The target is a bacterial GNAT family N-acetyltransferase.

Target sequence: MLSVTRLHTDRLIGTSLSAEDFDDLCNMHQEPRVMATLGGLRSAEQTQRFLRENLDHWEKYGYGIWVFRDQTAKRFVGRGGLRNVTLGDKNEVEVVYAVMAEFWNKGVATEIATVSLKVAFERVGMENIVAFTLPTNWPSRRVMEKVGLRYERDIDHAGLPHVLYRIKREKYRIA

Starting binder sequence: DILAAVAGMSNDEIIERLIELIKKGGSEETFREYQEVFVYLVLRNKDNPEALEKIREVFGSLSDSSFDPV

Folding the sequences together gives this model.
Amino acid sequence: MLSVTRLHTDRLIGTSLSAEDFDDLCNMHQEPRVMATLGGLRSAEQTQRFLRENLDHWEKYGYGIWVFRDQTAKRFVGRGGLRNVTLGDKNEVEVVYAVMAEFWNKGVATEIATVSLKVAFERVGMENIVAFTLPTNWPSRRVMEKVGLRYERDIDHAGLPHVLYRIKREKYRIA
Amino acid sequence: DILAAVAGMSNDEIIERLIELIKKGGSEETFREYQEVFVYLVLRNKDNPEALEKIREVFGSLSDSSFDPV
Repeated sequence: MLSVTRLHTDRLIGTSLSAEDFDDLCNMHQEPRVMATLGGLRSAEQTQRFLRENLDHWEKYGYGIWVFRDQTAKRFVGRGGLRNVTLGDKNEVEVVYAVMAEFWNKGVATEIATVSLKVAFERVGMENIVAFTLPTNWPSRRVMEKVGLRYERDIDHAGLPHVLYRIKREKYRIA
Repeated sequence: DILAAVAGMSNDEIIERLIELIKKGGSEETFREYQEVFVYLVLRNKDNPEALEKIREVFGSLSDSSFDPV
């Protein structure tokens, strides 16, 4: 099986999250515009925990969060990928993405989500991918629709309403 | 003017407003209001680590598609 640790899109290079990404993650996690929909600012200690948890995910599952940089200047653009999650009593795999504000409205989140779904369905062979977010997060909901997820249901998550979207493998191959 | 309306509120009152905006769901206008108020709350507390941690405790248990729990 070919490695999924390195990805290419039209504009981006994705590499599996590593310890060398710590400073870029810290900068992202201290940007209020980015973190407004991600639970608020994270300290260096909280970012270290994020890094450790996602390194462990890669080791356990062979997929996880990638860091994305532009191909030309190698600037940090964002992070995204695939995470195992339990929703209620069901195990799901979610697609996630977070992009630095200077790269918003340029289709970057769509590129990250698209390549992540390609890994999920074509390389790993998953059957379902979900995403969920706050109902008011319309930009994220538009990305979900653009990459083929469709609204499925409302859920309660962390004590607040969220909207859950899904794409099944058979819909991915048709699209 | 949304920022003028919240400027006289305590941190707790602004947090409750943000939670109301989340629950309202609504529209793109609601999202822009949420973002503006959230950024204002964080910036006015930029030199107060205890306040920033409380904001995170409230919203850090909220997930969007990319948020990881503490």

All structures and binding outcomes here come from computation, and none has been measured.

Design 1 makes the binder substitutions Phe38Arg, Leu43Ala and Phe59Met, which are predicted to reduce affinity sharply relative to the starting binder, the first incumbent. Arg38 hydrogen-bonds to the backbone of target Ala36 but gives up the ring's contact with target Gly40. Met59 leaves target Gly39, and Ala43 loses a slight contact with target Pro32. Glycines expose backbone on which a ring can lie flat, so losing the phenylalanines may be costly.

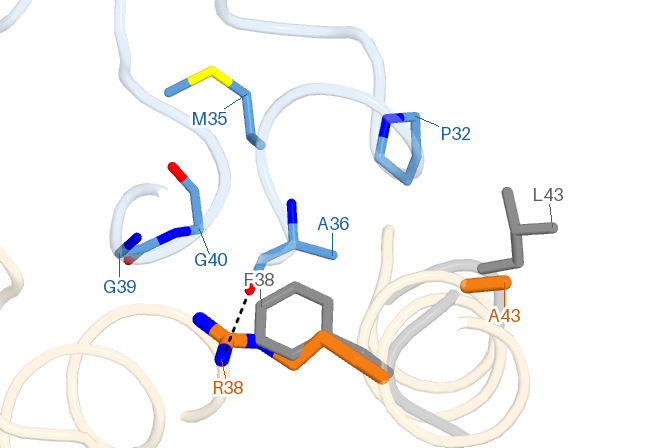
Phe38Arg and Leu43Ala near target Pro32, Ala36 and Gly40, with old side chains gray, new ones orange and target residues blue. These views use one predicted model apiece and draw its polar contacts as dashes; the text counts only contacts that most of the models share.

With Leu62Met, Asp64Glu and Phe67Tyr in design 2, predicted binding holds steady. In the binder's C-terminal loop, Glu64 forms salt bridges with target Arg42, Arg79 and Arg83, whereas Asp64 only grazed target Leu38. Met62 and Tyr67 also gain contacts, but binder Glu28 loses its salt bridge to target Arg142. Gains and losses may cancel, and the incumbent stays.

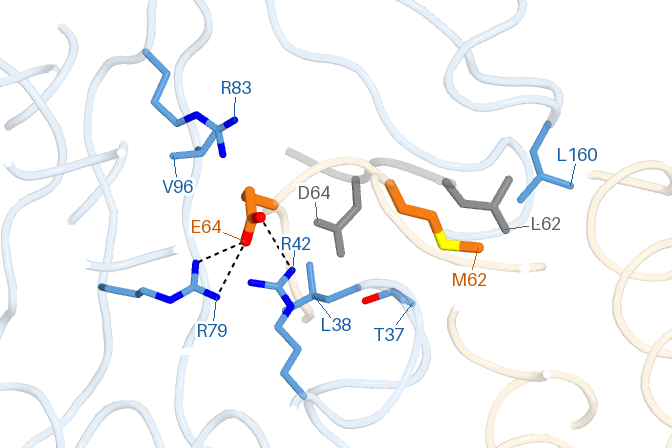
Asp64Glu and Leu62Met with target Arg42, Arg79, Arg83 and Leu160.

If Gln35Glu, Phe38Met, Leu52Arg and Asp64Glu are made together (design 3), the incumbent is expected to be matched, and it is retained. Glu64 again reaches the target arginines, while Arg52 gives up leucine's contact with target Leu41. Met38 stays against target Ala36, suggesting that another nonpolar side chain can serve here.

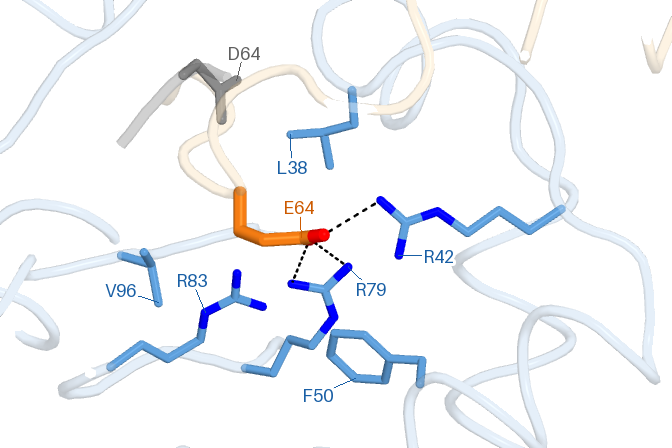
Asp64Glu with target Arg42, Arg79 and Arg83.

Design 4, carrying Arg17Leu, Leu62Ile and Asp64Glu, is predicted to preserve affinity and is not adopted. Position 17 has no lasting target contact either way. Ile62 adds target Leu134 and His162 to the existing Leu160 contact, and Glu64 pairs with target Arg42 and Arg79. These salt bridges again accompany no net gain, perhaps because burying charges costs favorable interactions with water.

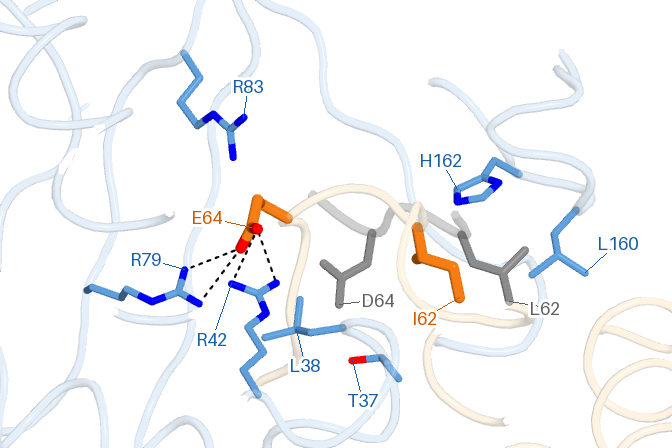
Asp64Glu and Leu62Ile with target Arg42, Arg79, Leu160 and His162.

With Arg56Asn, Leu62Met and Ser65Ile, modelled binding improves, and design 5 becomes the incumbent. Asn56, in helix 4, keeps arginine's hydrogen bond to target Gln46 and adds bonds to the backbone of target Gly39 and Leu41. Met62 and Ile65 lose their predecessors' contacts with target Leu160 and Phe132, respectively. A short amide fitting the target loop is a plausible explanation, although no substitution is tested alone.

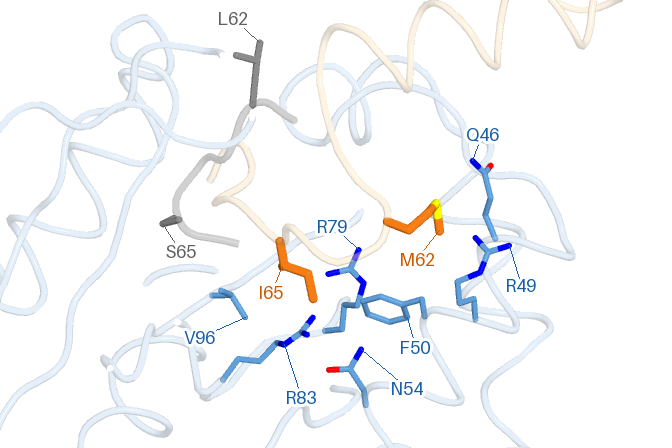
Ser65Ile and Leu62Met with target Phe50, Arg79, Arg83 and Val96.

If design 6 introduces Glu28Ala, Val39Asp and Met62Gln, the incumbent is predicted to remain by far the better binder. The binder repositions, with Ala28 meeting target Trp138 and Gln62 meeting target His157. Asp39, in helix 3, keeps little of valine's packing against target Pro32 and Arg33. Despite the nearby arginine, this spot seems to prefer a hydrophobic group.

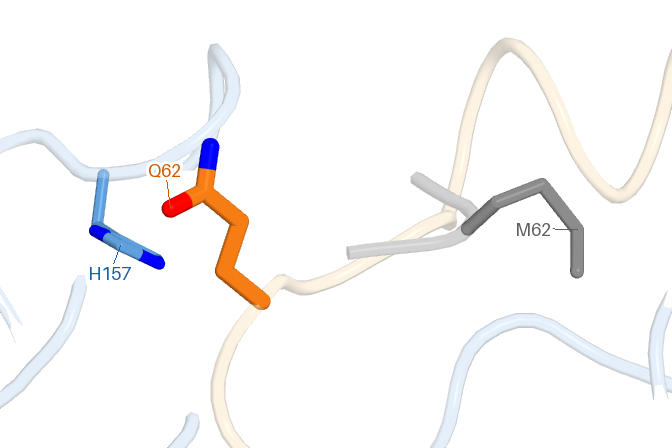
Met62Gln beside target His157.

Design 7 combines Leu21Tyr, Phe31Tyr, Met62Phe and Ser63Arg, and is predicted to reduce affinity greatly. Tyr31 retains phenylalanine's contacts, and Phe62 gains target Gly39, Leu134 and Leu160 as the binder settles differently. Arg63 forms a salt bridge with target Glu94 but lies close to target Arg83, which serine only brushed. Repulsion between the arginines may contribute.

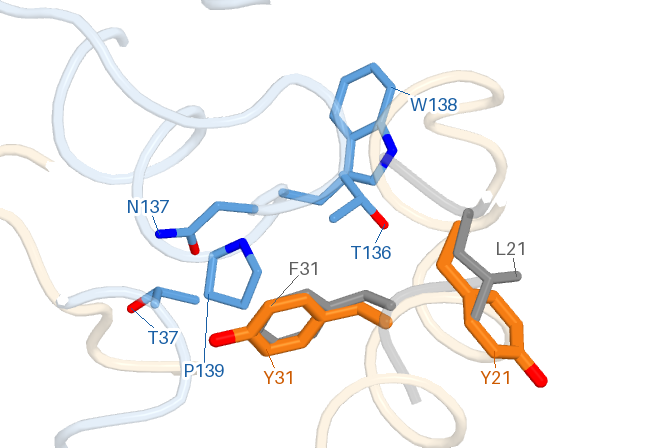
Phe31Tyr and Leu21Tyr with target Thr37, Thr136, Asn137 and Pro139.

With Lys23Ile, Ser27Tyr and Asp68Trp in design 8, computed binding weakens. Positions 23 and 27 remain at the fringe of the interface, while Trp68 rests on target Val96 instead of aspartate's partner, Tyr97. This modest change in contacts does not explain the loss.

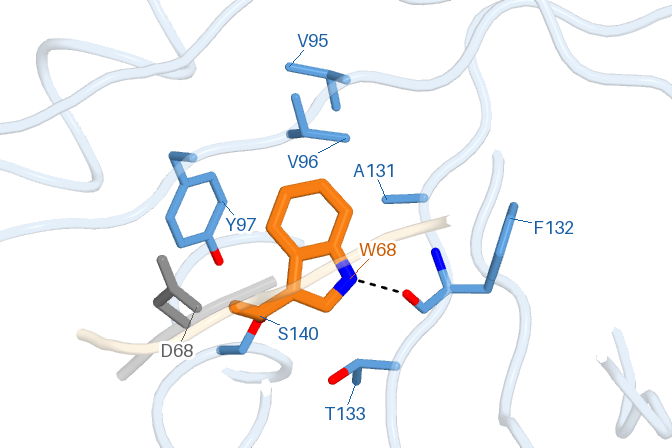
Asp68Trp with target Val96, Tyr97 and Phe132.

If Thr30Glu, Ile55Val, Phe59Glu and Asp68Gly go ahead (design 9), the incumbent is expected to bind much better. Gly68 releases target Tyr97, and positions 30 and 55 lose marginal contacts. Glu59 still lies against target Gly39, but places a charge where a ring sat. The binder moves, and its Asn56 loses the hydrogen bond to that glycine, so the target loop is probably held less well.

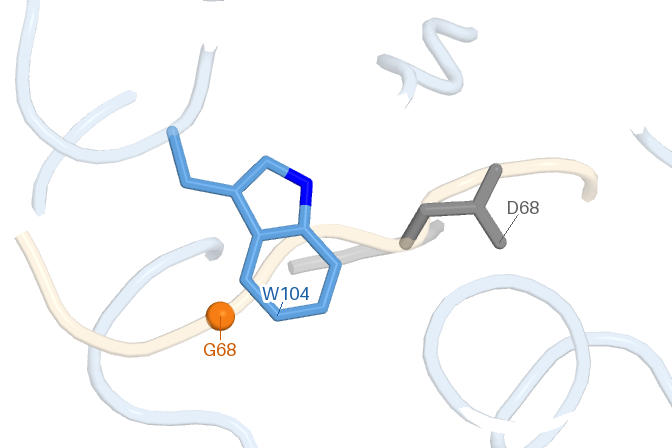
Asp68Gly with target Trp104.

Design 10, with Glu28Arg, Phe31Trp and Leu52Asn, is predicted to preserve affinity, leaving the incumbent in place. Trp31 keeps phenylalanine's contacts with target Thr37, Thr136, Asn137 and Pro139 and adds Trp138, which Arg28 also meets. Position 52 is out of contact before and after. The site around binder position 31 appears to have room for a larger ring.

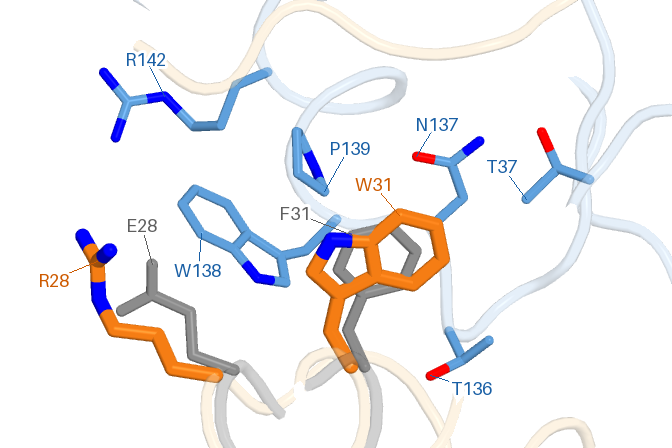
Phe31Trp and Glu28Arg with target Thr37, Thr136, Trp138 and Pro139.

With Glu28Arg, Phe31Leu, Phe59Ile and Asp68Thr in design 11, predicted binding weakens considerably. Leu31 no longer reaches target Thr37, while Ile59 and Thr68 only skim target Gly39 and Tyr97, respectively. Binder Gly25 and Asn56 each lose a hydrogen bond. Since Glu28Arg was tolerated in design 10, suspicion falls on the others, particularly the branched side chains replacing flat rings.

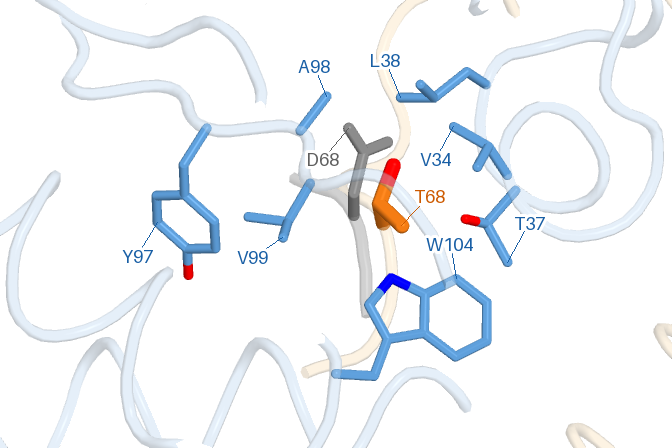
Asp68Thr with target Thr37, Leu38, Tyr97 and Trp104.

If Ser27Tyr, Phe38Tyr and Asp68Pro are introduced (design 12), the incumbent is predicted to stay the better binder. Tyr27 remains peripheral, Tyr38 trades target Gly40 for Pro32, and Pro68 leaves target Tyr97. Binder Asn56 and Phe59 both lose their hold on target Gly39, again suggesting that this loop matters.

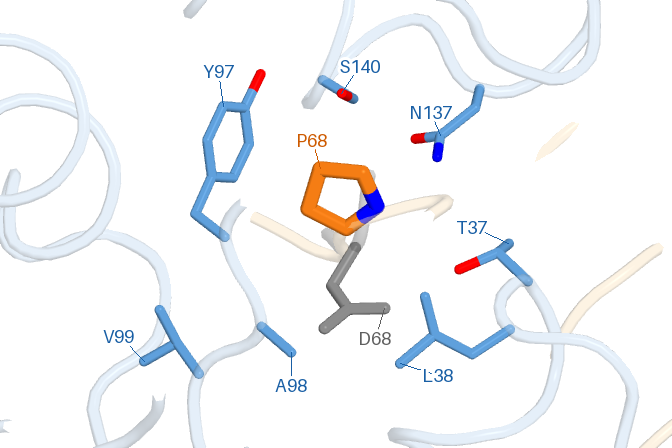
Asp68Pro with target Thr37, Leu38 and Tyr97.

Design 13 brings Gln35Met, Lys46Arg, Ser66Asn and Phe67His, is predicted to enhance affinity, and becomes the incumbent. Met35 lies against target Arg33, Ala36 and Trp104, a surface that glutamine hardly reached, and Arg46 gains a hydrogen bond to the backbone of target Gln30. The binder adopts a new placement in which two loosely held loop positions engage: Asn66 bonds to the target strand at Tyr97 and Val99, and His67 meets target Trp104 and Pro139. Better helix packing and a better anchored tail could both contribute.

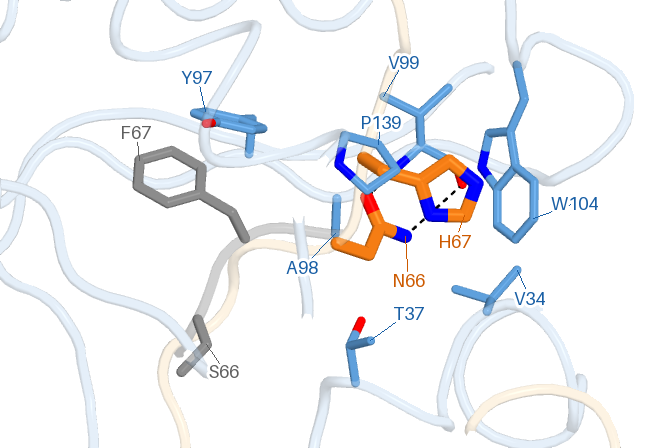
Ser66Asn and Phe67His with target Tyr97, Val99, Trp104 and Pro139.

With Val39Ala, Asn56Gln and Val58Trp in design 14, modelled binding weakens markedly. Ala39 loses target Arg33 and scarcely reaches Pro32. The longer Gln56 keeps asparagine's bonds to target Leu41 and Gln46 but not to Gly39, and Trp58 adds no firm contact. Side-chain length therefore seems important at binder positions 39 and 56.

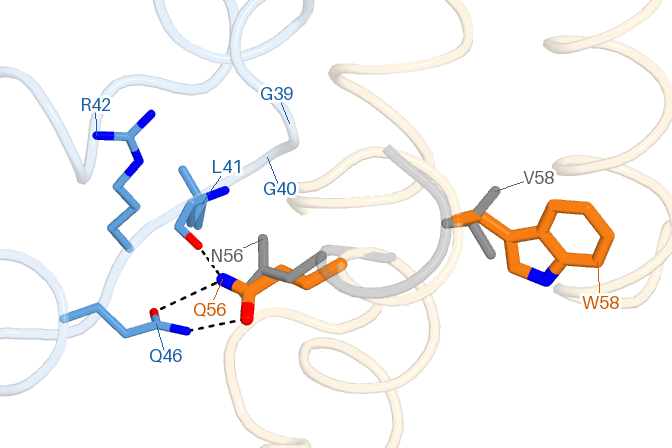
Asn56Gln and Val58Trp with target Gly39, Leu41 and Gln46.

If design 15 makes Gly25Ala, Arg46Ile, Leu52Val and Asp68Asn, the incumbent is expected to be far the stronger binder. As the binder moves, Ala25 bonds to target Trp138 instead of Thr136, Ile46 loses the bond to target Gln30, and Val52 leaves target Leu41. In the incumbent, Asp68 hydrogen-bonds to the target backbone from Asn105 to Thr110, where a loop enters a helix. Such sites often suit a negative charge, which may be why neutral Asn68 relocates toward target Val95 and Tyr97.

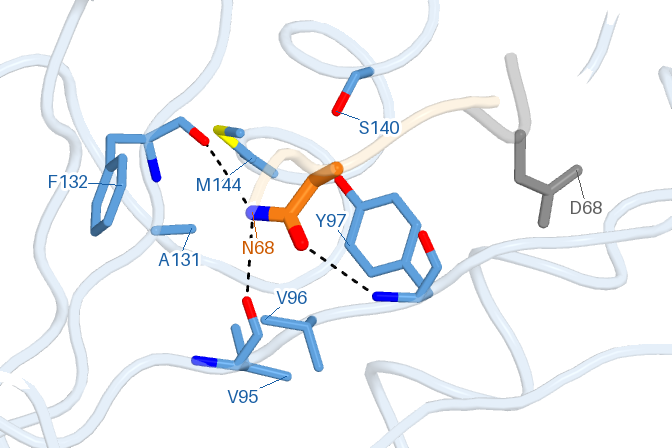
Asp68Asn with target Val95, Val96, Tyr97 and Met144.

Design 16, comprising Gly25Ile, Gly26Phe and Val42Phe, is predicted to reduce affinity severely. No reliable bound arrangement emerges, so the new contacts are unknown. In the incumbent, Gly25 bonds through its backbone to target Thr136, Gly26 lies near target Trp138, and Val42 fits against target Pro32 and Leu41. Bulky replacements may crowd these sites or distort the binder's glycine loop.

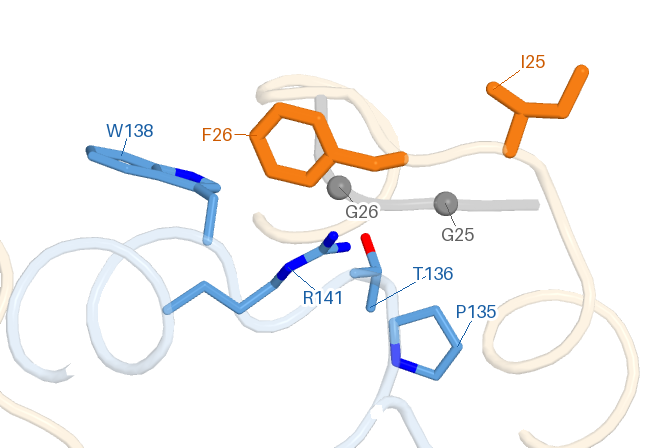
Gly26Phe and Gly25Ile with target Pro135, Thr136, Trp138 and Arg141.

With Thr30Ile, Tyr34Phe and Asn66Ser in design 17, computed binding weakens. Ile30 stays marginal. Phe34 lacks the hydroxyl and loses tyrosine's hydrogen bond to the backbone of target Ala36, while Ser66 loses asparagine's bonds to target Tyr97 and Val99. Either loss could account for the result.

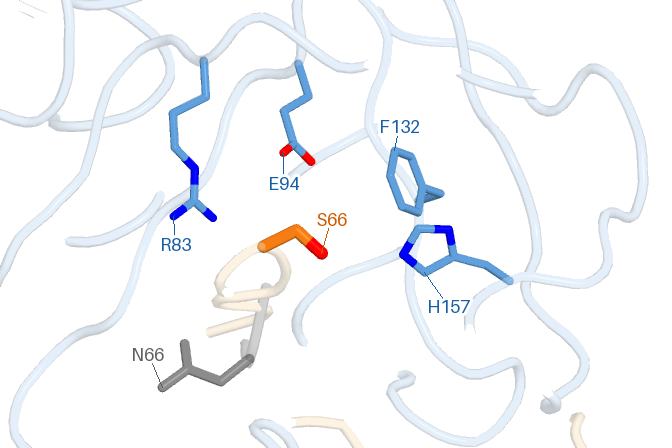
Asn66Ser with target Arg83, Glu94 and Phe132.

The best overall is design 13, which has a confidently modelled interface and is predicted to bind far better than the starting binder. It carries Arg56Asn, Leu62Met and Ser65Ile from design 5, plus Gln35Met, Lys46Arg, Ser66Asn and Phe67His.

Final binder sequence: DILAAVAGMSNDEIIERLIELIKKGGSEETFREYMEVFVYLVLRNRDNPEALEKINEVFGSMSDINHDPV

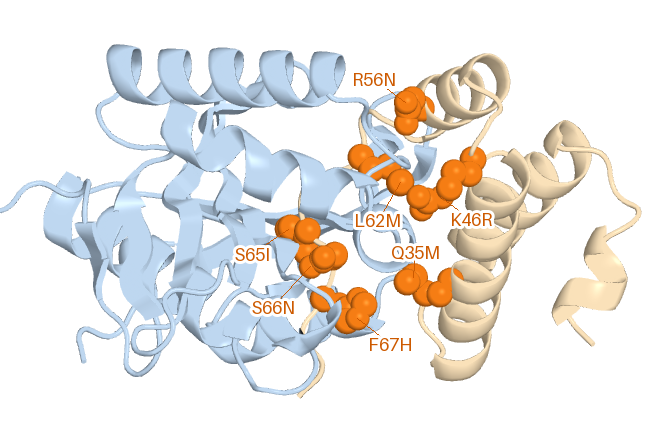
The final complex, with the target pale blue, the binder pale orange and side chains that differ from the start as orange spheres.

Because substitutions were always grouped, preferences at single positions are inferences. The predictions favor a largely hydrophobic binder face against target residues 32–41: phenylalanine at 38 and 59, valine at 39 and 42, and methionine at 35. Binder position 31 suits phenylalanine or tryptophan against target Thr136 to Pro139, with glycines kept at 25 and 26. Polar side chains are favored where they reach target backbone, as binder Tyr34, Arg46, Asn56, Asn66 and Asp68 do. The rest of the tail supplies nonpolar contacts through Met62 and Ile65, an acid at 64 for the target arginines, and His67 beside target Trp104. The predictions argue against removing the ring at binder position 59, shrinking or charging 39, lengthening 56, placing arginine at 63, replacing Asp68, or adding bulk to the glycine loop.